# Side-chain replacements in an antibody Fv against an RCK C-terminal domain protein

The target is an RCK C-terminal domain-containing protein from Nostocales, possibly one domain of a longer chain.

Target sequence: MALGLTSVKITLNSCHCGMVLTTLQLPEKCLVMGIVRDNLLILASAEPIIWYGDYVLAIALSQALVPALKVALNKKHPIHYSHKECFIKNLTIRQ

Starting Fv: VH: QVQLVQSGAEVKKPGASVKVSCKASGYTSIFDVVHWVRQAPGQGLEWMGYILTGIGLTKYHQNFKDRVTMTRDTSISTAYMELSRLRSDDTAVYYCARPDYESLNLGVMAYWGQGTTVTVSS VL: DIVMSQSPSSLSASVGDRVTITCKSSQSLLYSYNGKNGLAWYQQKPGKSPKLLIYWASTRESGVPDRFSGSGSGTDFTLTISSLQPEDFATYYCQQAYSPSTFGQGTKLEIK

Predicted structure:
Amino acid sequence: MALGLTSVKITLNSCHCGMVLTTLQLPEKCLVMGIVRDNLLILASAEPIIWYGDYVLAIALSQALVPALKVALNKKHPIHYSHKECFIKNLTIRQ
Amino acid sequence: QVQLVQSGAEVKKPGASVKVSCKASGYTSIFDVVHWVRQAPGQGLEWMGYILTGIGLTKYHQNFKDRVTMTRDTSISTAYMELSRLRSDDTAVYYCARPDYESLNLGVMAYWGQGTTVTVSS
Amino acid sequence: DIVMSQSPSSLSASVGDRVTITCKSSQSLLYSYNGKNGLAWYQQKPGKSPKLLIYWASTRESGVPDRFSGSGSGTDFTLTISSLQPEDFATYYCQQAYSPSTFGQGTKLEIK
């Protein structure tokens, strides 16, 4: 059974900017593994806050789940938000 | 224990291409990164780029980005570096290298292949 | 690119000597996330692959003898060999681990 490894680069219009990595809402049987930031590997267990330019690394438990995982990781605002604006909206949702 | 075994020495003419392989054995990680570093005779170490092998993400040094291609075949745990439009000053030993993931720094090169000598001469 | 400057380019020493090699970067190597410096040291003997000695500026790689130590922060770093052994005569490189990564030009340590 092959695991579906994937990554997404966090852009300025990502809805995940400012969220704690382990709080992301992912499809069933998908999980985050960590972030790569400036060659630094930050494991999910460190509960990092996602920042633009980060590569979020995640696994789906089967290849068939990878498209849904990528959609969830690529969730974006329909209007381009600044880094600050995206952070504020993500905090409001989490409250 | 990670071991990196590279393909054998190559002799090429200017204008040709070379493709060097790097096969990993032993324990591997989903965070696997393979760096490529070269060393011309009597010279220091020159970083060429890396590939994050799980997803194929590459980063190339600006000096090589128009001539280098880094790929992998995850089914056989092998990374490749191809350098095109070879010149005589591309004569060097080419190394693959991997981090030790305990360090959490993907730029640190803890495990090195044995090196592949590429000689470019007319 | 971050420029890495090593000093000296070559050094002659005797078994038992204390040796220091310095490395200076053109910009700070401090990672704000963890407060550590992305600086590594490698040893290379003729005809051999480089061997990692030190990472995070001061952390010794597993299996590296205690006589090797690294220090420094920001832009200025030092590798120290406290008592040279015959097997320590080699070329030493510092490396900054950001992307694109760069190496110092090397320091050749020779027997006196």

The site consists mostly of β-strands, which present the hydrophobic target residues Leu5, Met33, Val36, Leu40, Leu41, Ile42, Leu43 and Leu57. A loop adds the polar Asp38 and Asn39. Numbering is sequential along each chain, including VH and VL.

Every structure and effect described here is computed, not measured. Each candidate is made from the reference, meaning the best design so far, and compared with it.

## VL p.Tyr33Val

VL Tyr33, in CDR-L1, rests against target Leu40 and Ile42. After p.Tyr33Val, the binder is predicted to bind more loosely, and the starting design remains the reference. The candidate cannot be placed confidently on the target. Valine is hydrophobic, but probably cannot cover the surface that the ring does.

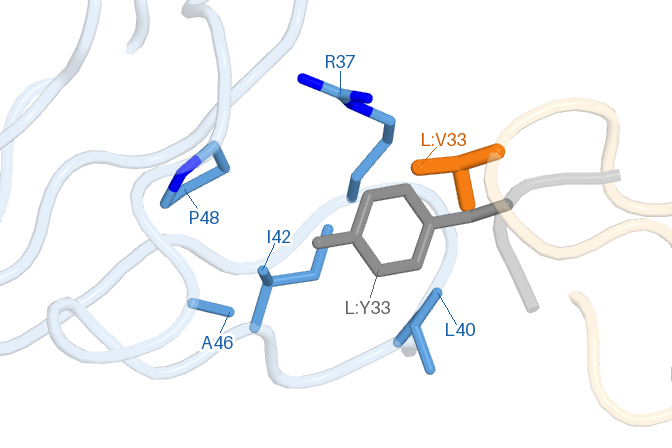
VL p.Tyr33Val near target Leu40 and Ile42, with the old side chain gray, the new one orange and target residues blue. These views use one predicted model apiece and draw its polar contacts as dashes; only those that persist from model to model count as bonds in the text.

## VH p.Leu57Glu

VH Leu57, in CDR-H2, lies against target Tyr55. In terms of predicted binding, p.Leu57Glu is on par with the reference, which is retained. The glutamate only grazes target Ser7 and Tyr55, suggesting that the leucine contact contributes little.

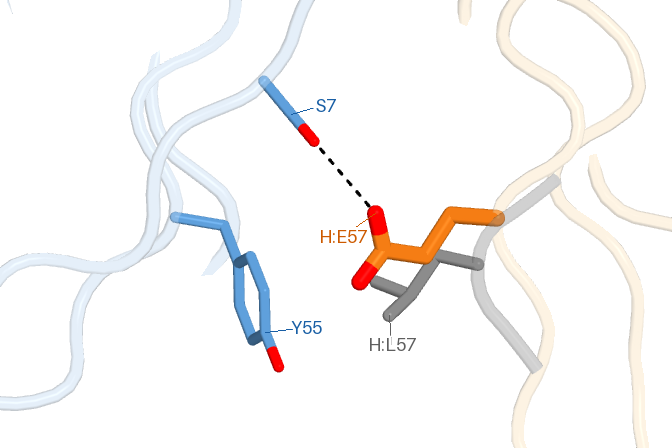
VH p.Leu57Glu beside target Ser7 and Tyr55.

## VH p.Ile30Asp

VH Ile30, in CDR-H1, contacts target Leu5 and Met33. Introducing p.Ile30Asp sharply decreases computed affinity, and the replacement is dropped. No reliable binding geometry emerges. A plausible reason is the cost of stripping water from a carboxylate to set it against nonpolar side chains.

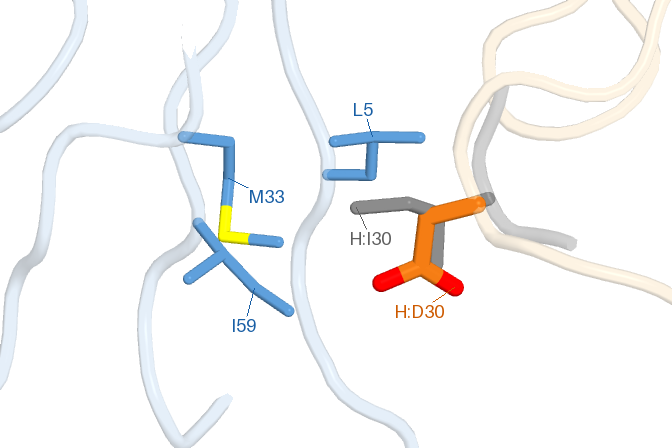
VH p.Ile30Asp with target Leu5, Met33 and Ile59.

## VL p.Ser99Leu

VL Ser99, in CDR-L3, makes only glancing contact with target Asn39. The binder with p.Ser99Leu is a weaker predicted hit than the reference and is set aside. Its placement is uncertain, but leucine may be too bulky so close to the target loop.

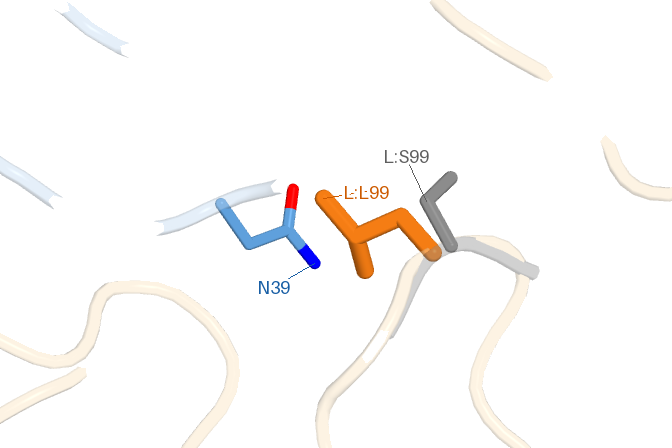
VL p.Ser99Leu near target Asn39, overlaid on the reference pose.

## VL p.Tyr33Leu

Here leucine replaces the CDR-L1 ring that covers target Leu40 and Ile42. The predicted consequence for complex formation is a large loss, so tyrosine stays. No dependable pose is found. Leucine is larger than valine yet fares worse, which suggests that tyrosine's flat shape matters beyond hydrophobic bulk.

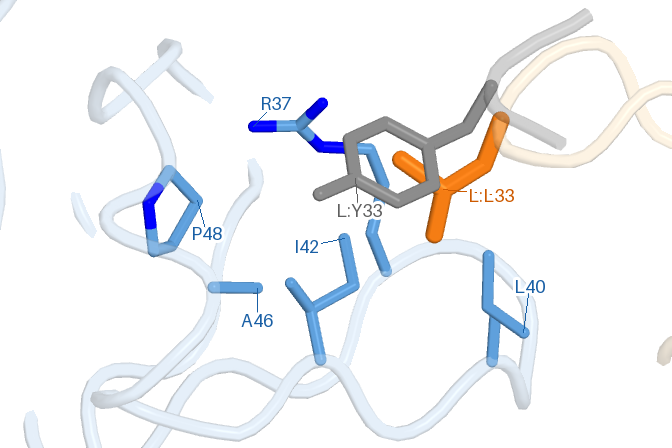
VL p.Tyr33Leu near target Leu40 and Ile42, overlaid on the reference pose.

## VH p.Tyr50Thr/p.Leu106Arg and VL p.Tyr31Val

VH Tyr50 (CDR-H2) hydrogen-bonds to target Asn39. VH Leu106 (CDR-H3) contacts target Val36, Asn39 and Leu41 and shares a backbone hydrogen bond with Asn39. VL Tyr31 (CDR-L1) touches target Asp38 and Leu40 and bonds to the Asp38 backbone.

After these replacements, the binder is expected to bind far more loosely, and none is kept. The complex is poorly defined. Arginine among hydrophobic residues and the removal of both tyrosines are plausible causes that cannot be separated here.

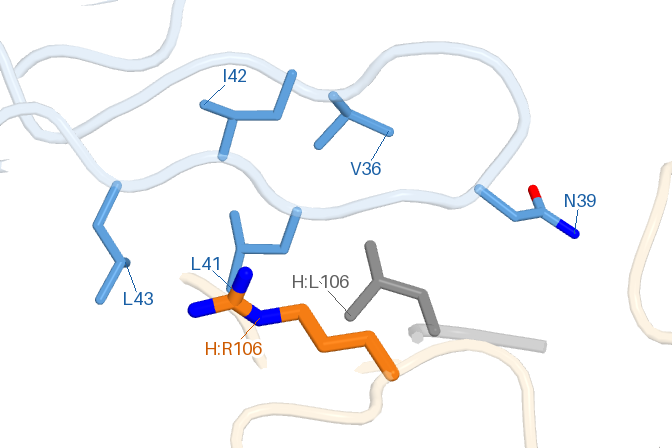
VH p.Leu106Arg near target Val36, Asn39 and Leu41, overlaid on the reference pose.

## VH p.Tyr50Phe/p.Asn105Thr and VL p.Asn34Glu

VH Tyr50 bonds to target Asn39, which VH Asn105 (CDR-H3) only brushes. VL Asn34 (CDR-L1) lightly touches target Leu40. In modelled binding, this candidate is far inferior to the reference and is discarded. It has no trustworthy pose. Phenylalanine lacks the hydrogen-bonding hydroxyl and glutamate brings charge near a leucine, but no single replacement can be blamed.

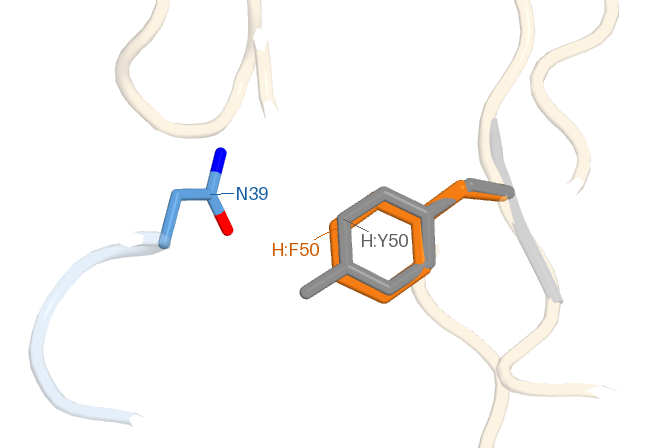
VH p.Tyr50Phe near target Asn39, overlaid on the reference pose.

## VH p.Ile55Tyr

VH Ile55, in CDR-H2, sits against target Leu5 and Thr6. Introducing p.Ile55Tyr increases predicted affinity, and this candidate becomes the reference.

The tyrosine keeps both contacts and also reaches target Ser7 and Leu57. Elsewhere, VH Lys59 now meets target Tyr55, and VH Tyr101 meets target Leu41. The broad ring probably helps by covering more of the strand surface.

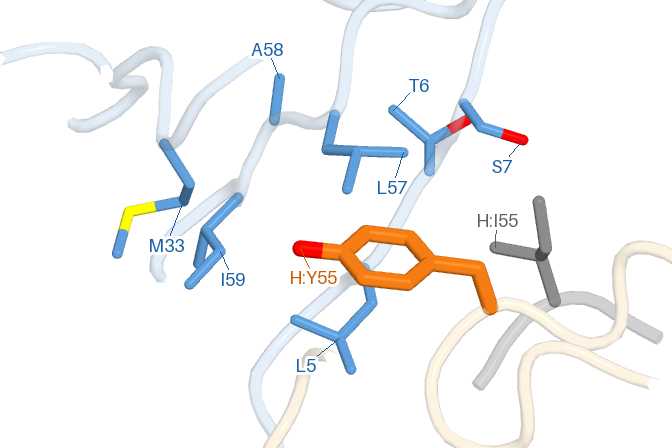
VH p.Ile55Tyr with target Leu5, Thr6, Ser7 and Leu57.

## VH p.Tyr55Val/p.Gly107Ala and VL p.Ser32Asp

VH Tyr55 spans target Leu5, Thr6, Ser7 and Leu57. VH Gly107 (CDR-H3) skims target Asn39, and VL Ser32 (CDR-L1) has no stable contact. The binder with all three replacements is predicted to be a comparable hit, leaving the reference in place.

Valine reaches only target Leu5 and Thr6, alanine settles against Asn39, and aspartate finds no steady partner. The alanine may offset the lost ring, although this candidate does not isolate its effect.

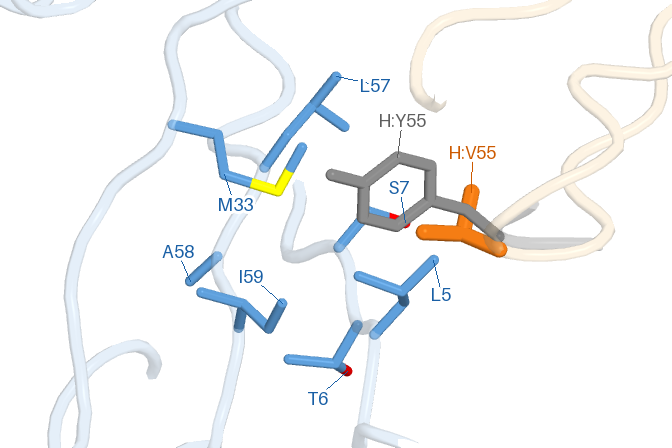
VH p.Tyr55Val with target Leu5, Thr6, Ser7 and Leu57.

## VL p.Pro100Gly

VL Pro100, in CDR-L3, has no persistent contact with the target. The computed consequence of p.Pro100Gly for complex formation is a large gain, and the candidate becomes the reference.

The glycine backbone hydrogen-bonds to target Asn39, while VL Tyr31 and the backbone of VL Tyr98 gain bonds to the Asn39 backbone. The VH Tyr50 bond to that residue disappears, as do the VH Lys59 and Tyr101 contacts. Proline restricts the backbone and lacks an amide hydrogen. Glycine supplies both freedom and a donor, which probably lets CDR-L3 fit around the target loop.

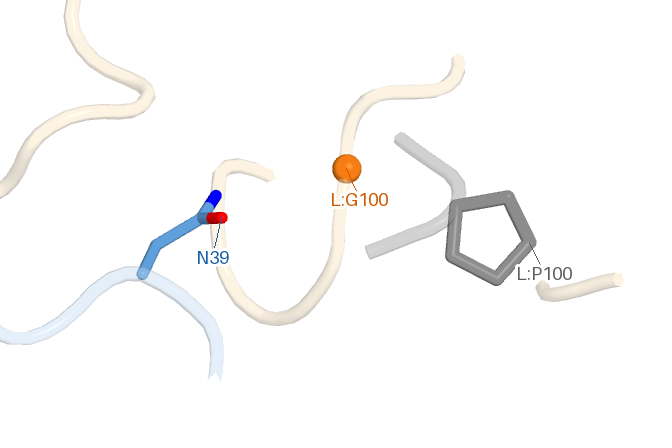
VL p.Pro100Gly beside target Asn39.

## VH p.Leu57Lys/p.Asn105Asp and VL p.Tyr33His

VH Leu57 contacts target Tyr55, VH Asn105 grazes target Asn39, and VL Tyr33 covers target Leu40 and Ile42. Introducing these replacements greatly decreases predicted affinity, so the reference stands. The new contacts cannot be assigned reliably. A smaller, more polar ring at VL 33 would fit the earlier losses there, but either new VH charge may contribute.

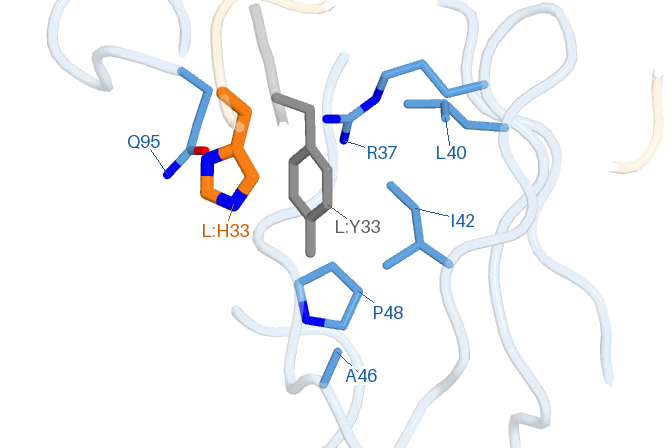
VL p.Tyr33His near target Leu40 and Ile42, overlaid on the reference pose.

## VL p.Glu61Gln

VL Glu61, in CDR-L2, has no lasting target contact. After p.Glu61Gln, the binder is expected to bind as before, and the reference is unchanged. Glutamine likewise has no steady partner, which may explain the tolerance. Elsewhere, VH Tyr101 gains contact with target Leu41, and VH Leu106 loses its packing against target Asn39.

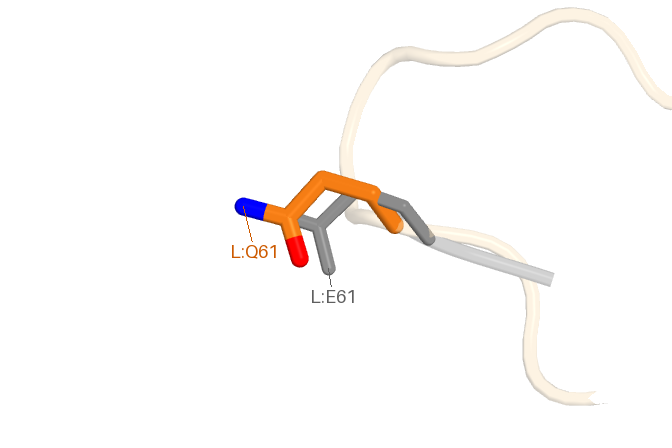
VL p.Glu61Gln, with no target residue close enough to draw.

## VH p.Tyr55Ile

This replacement restores the starting isoleucine where tyrosine covers target Leu5, Thr6, Ser7 and Leu57. In terms of predicted binding, it makes the binder inferior to the reference, so tyrosine is retained. Isoleucine loses target Ser7 and Leu57, supporting the inference that the ring's reach is useful.

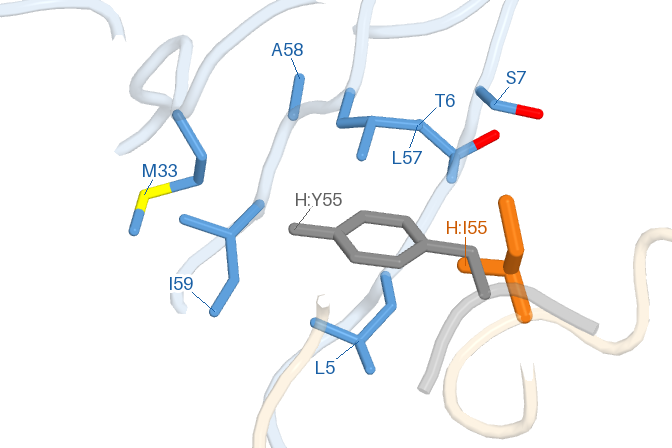
VH p.Tyr55Ile with target Leu5, Thr6, Ser7 and Leu57.

## VH p.Val33Ala/p.Tyr101Val and VL p.Glu61Gln

In the reference, VH Val33 (CDR-H1), VH Tyr101 (CDR-H3) and VL Glu61 all lack steady target contacts. The binder with these replacements is a stronger predicted hit, and all three pass into the new reference.

VH Val101 just brushes target Leu41, while the other two still make no steady contact. Packing is lost between VH Leu106 and target Asn39, and between VL Tyr31 and target Asp38. These contacts do not explain the gain. VL p.Glu61Gln alone is neutral, which points toward the VH pair or the combination.

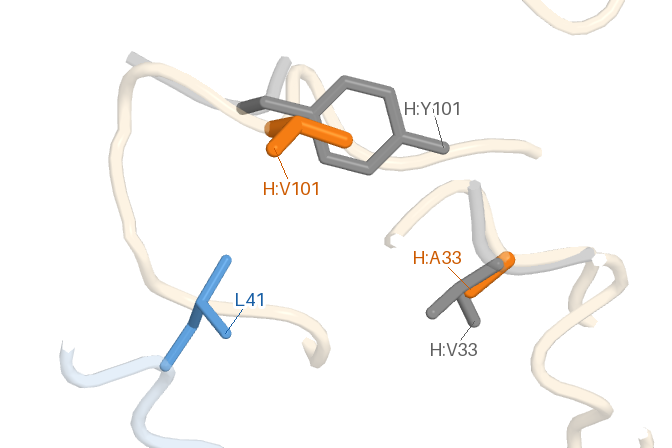
VH p.Val33Ala/p.Tyr101Val with target Leu41.

## VL p.Asn34Ile

VL Asn34 lies at the edge of contact with target Leu40. For complex formation, p.Asn34Ile is predicted to make no real difference, and it is not carried forward. Isoleucine rests against Leu40, while VL Tyr33 trades target Ile42 for Trp51. The gained and lost contacts may cancel.

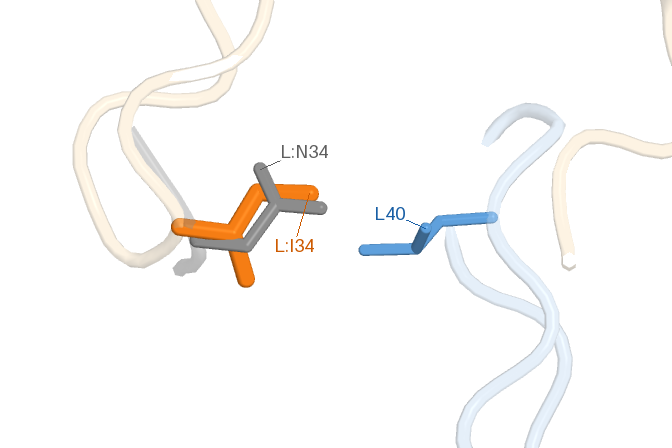
VL p.Asn34Ile beside target Leu40.

## VH p.Phe31Arg

VH Phe31, in CDR-H1, nestles among target Met33, Leu41, Leu43 and Leu57. After p.Phe31Arg, the binder is predicted to bind much more loosely, so phenylalanine stays. No convincing complex emerges, probably because this nonpolar patch offers nothing to balance a buried positive charge.

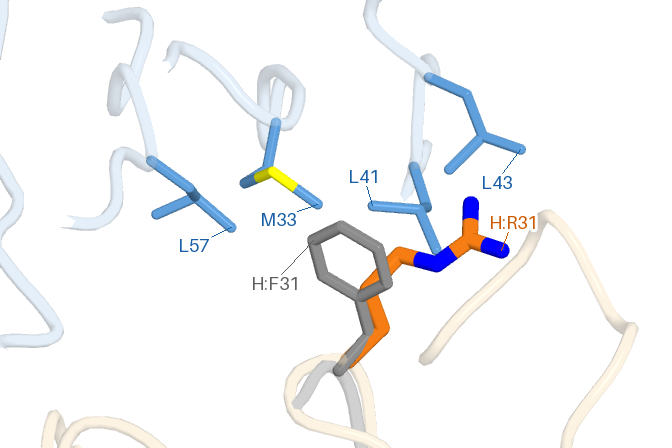
VH p.Phe31Arg near target Met33, Leu41, Leu43 and Leu57, overlaid on the reference pose.

## The final design and what the target favors

The best design carries VH p.Val33Ala/p.Ile55Tyr/p.Tyr101Val and VL p.Glu61Gln/p.Pro100Gly. It is predicted to bind far better than the starting Fv, with a confidently modelled interface.

Final Fv: VH: QVQLVQSGAEVKKPGASVKVSCKASGYTSIFDAVHWVRQAPGQGLEWMGYILTGYGLTKYHQNFKDRVTMTRDTSISTAYMELSRLRSDDTAVYYCARPDVESLNLGVMAYWGQGTTVTVSS VL: DIVMSQSPSSLSASVGDRVTITCKSSQSLLYSYNGKNGLAWYQQKPGKSPKLLIYWASTRQSGVPDRFSGSGSGTDFTLTISSLQPEDFATYYCQQAYSGSTFGQGTKLEIK

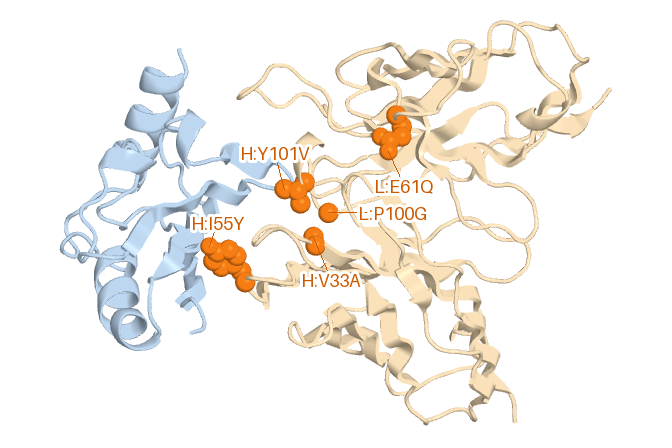
The whole final complex, with the target pale blue, the binder pale orange and side chains that differ from the start as orange spheres.

The predictions favor hydrophobic and aromatic coverage of the strands. VH Ile30 and Phe31 occupy the patch around target Met33, and VL Tyr33 covers target Leu40 and Ile42, with VL Tyr31 and Trp56 also meeting Leu40. At VH 55, tyrosine is preferred to isoleucine, and in the final model it also hydrogen-bonds to the backbone of target Ala58.

They also favor backbone hydrogen bonding. VH Leu104 and Leu106 pair with the backbones of target Leu41 and Asn39, respectively, while adding nonpolar contacts. The backbones of VL Ala97, Tyr98 and Gly100 converge on target Asn39, with glycine strongly preferred to proline at VL 100.

The predictions argue against charge at VH 30 or 31, aliphatic substitutes for VL Tyr33, and a bulky leucine at VL 99. VH 57, VL 34 and VL 61 tolerate the single replacements tried, without a predicted benefit.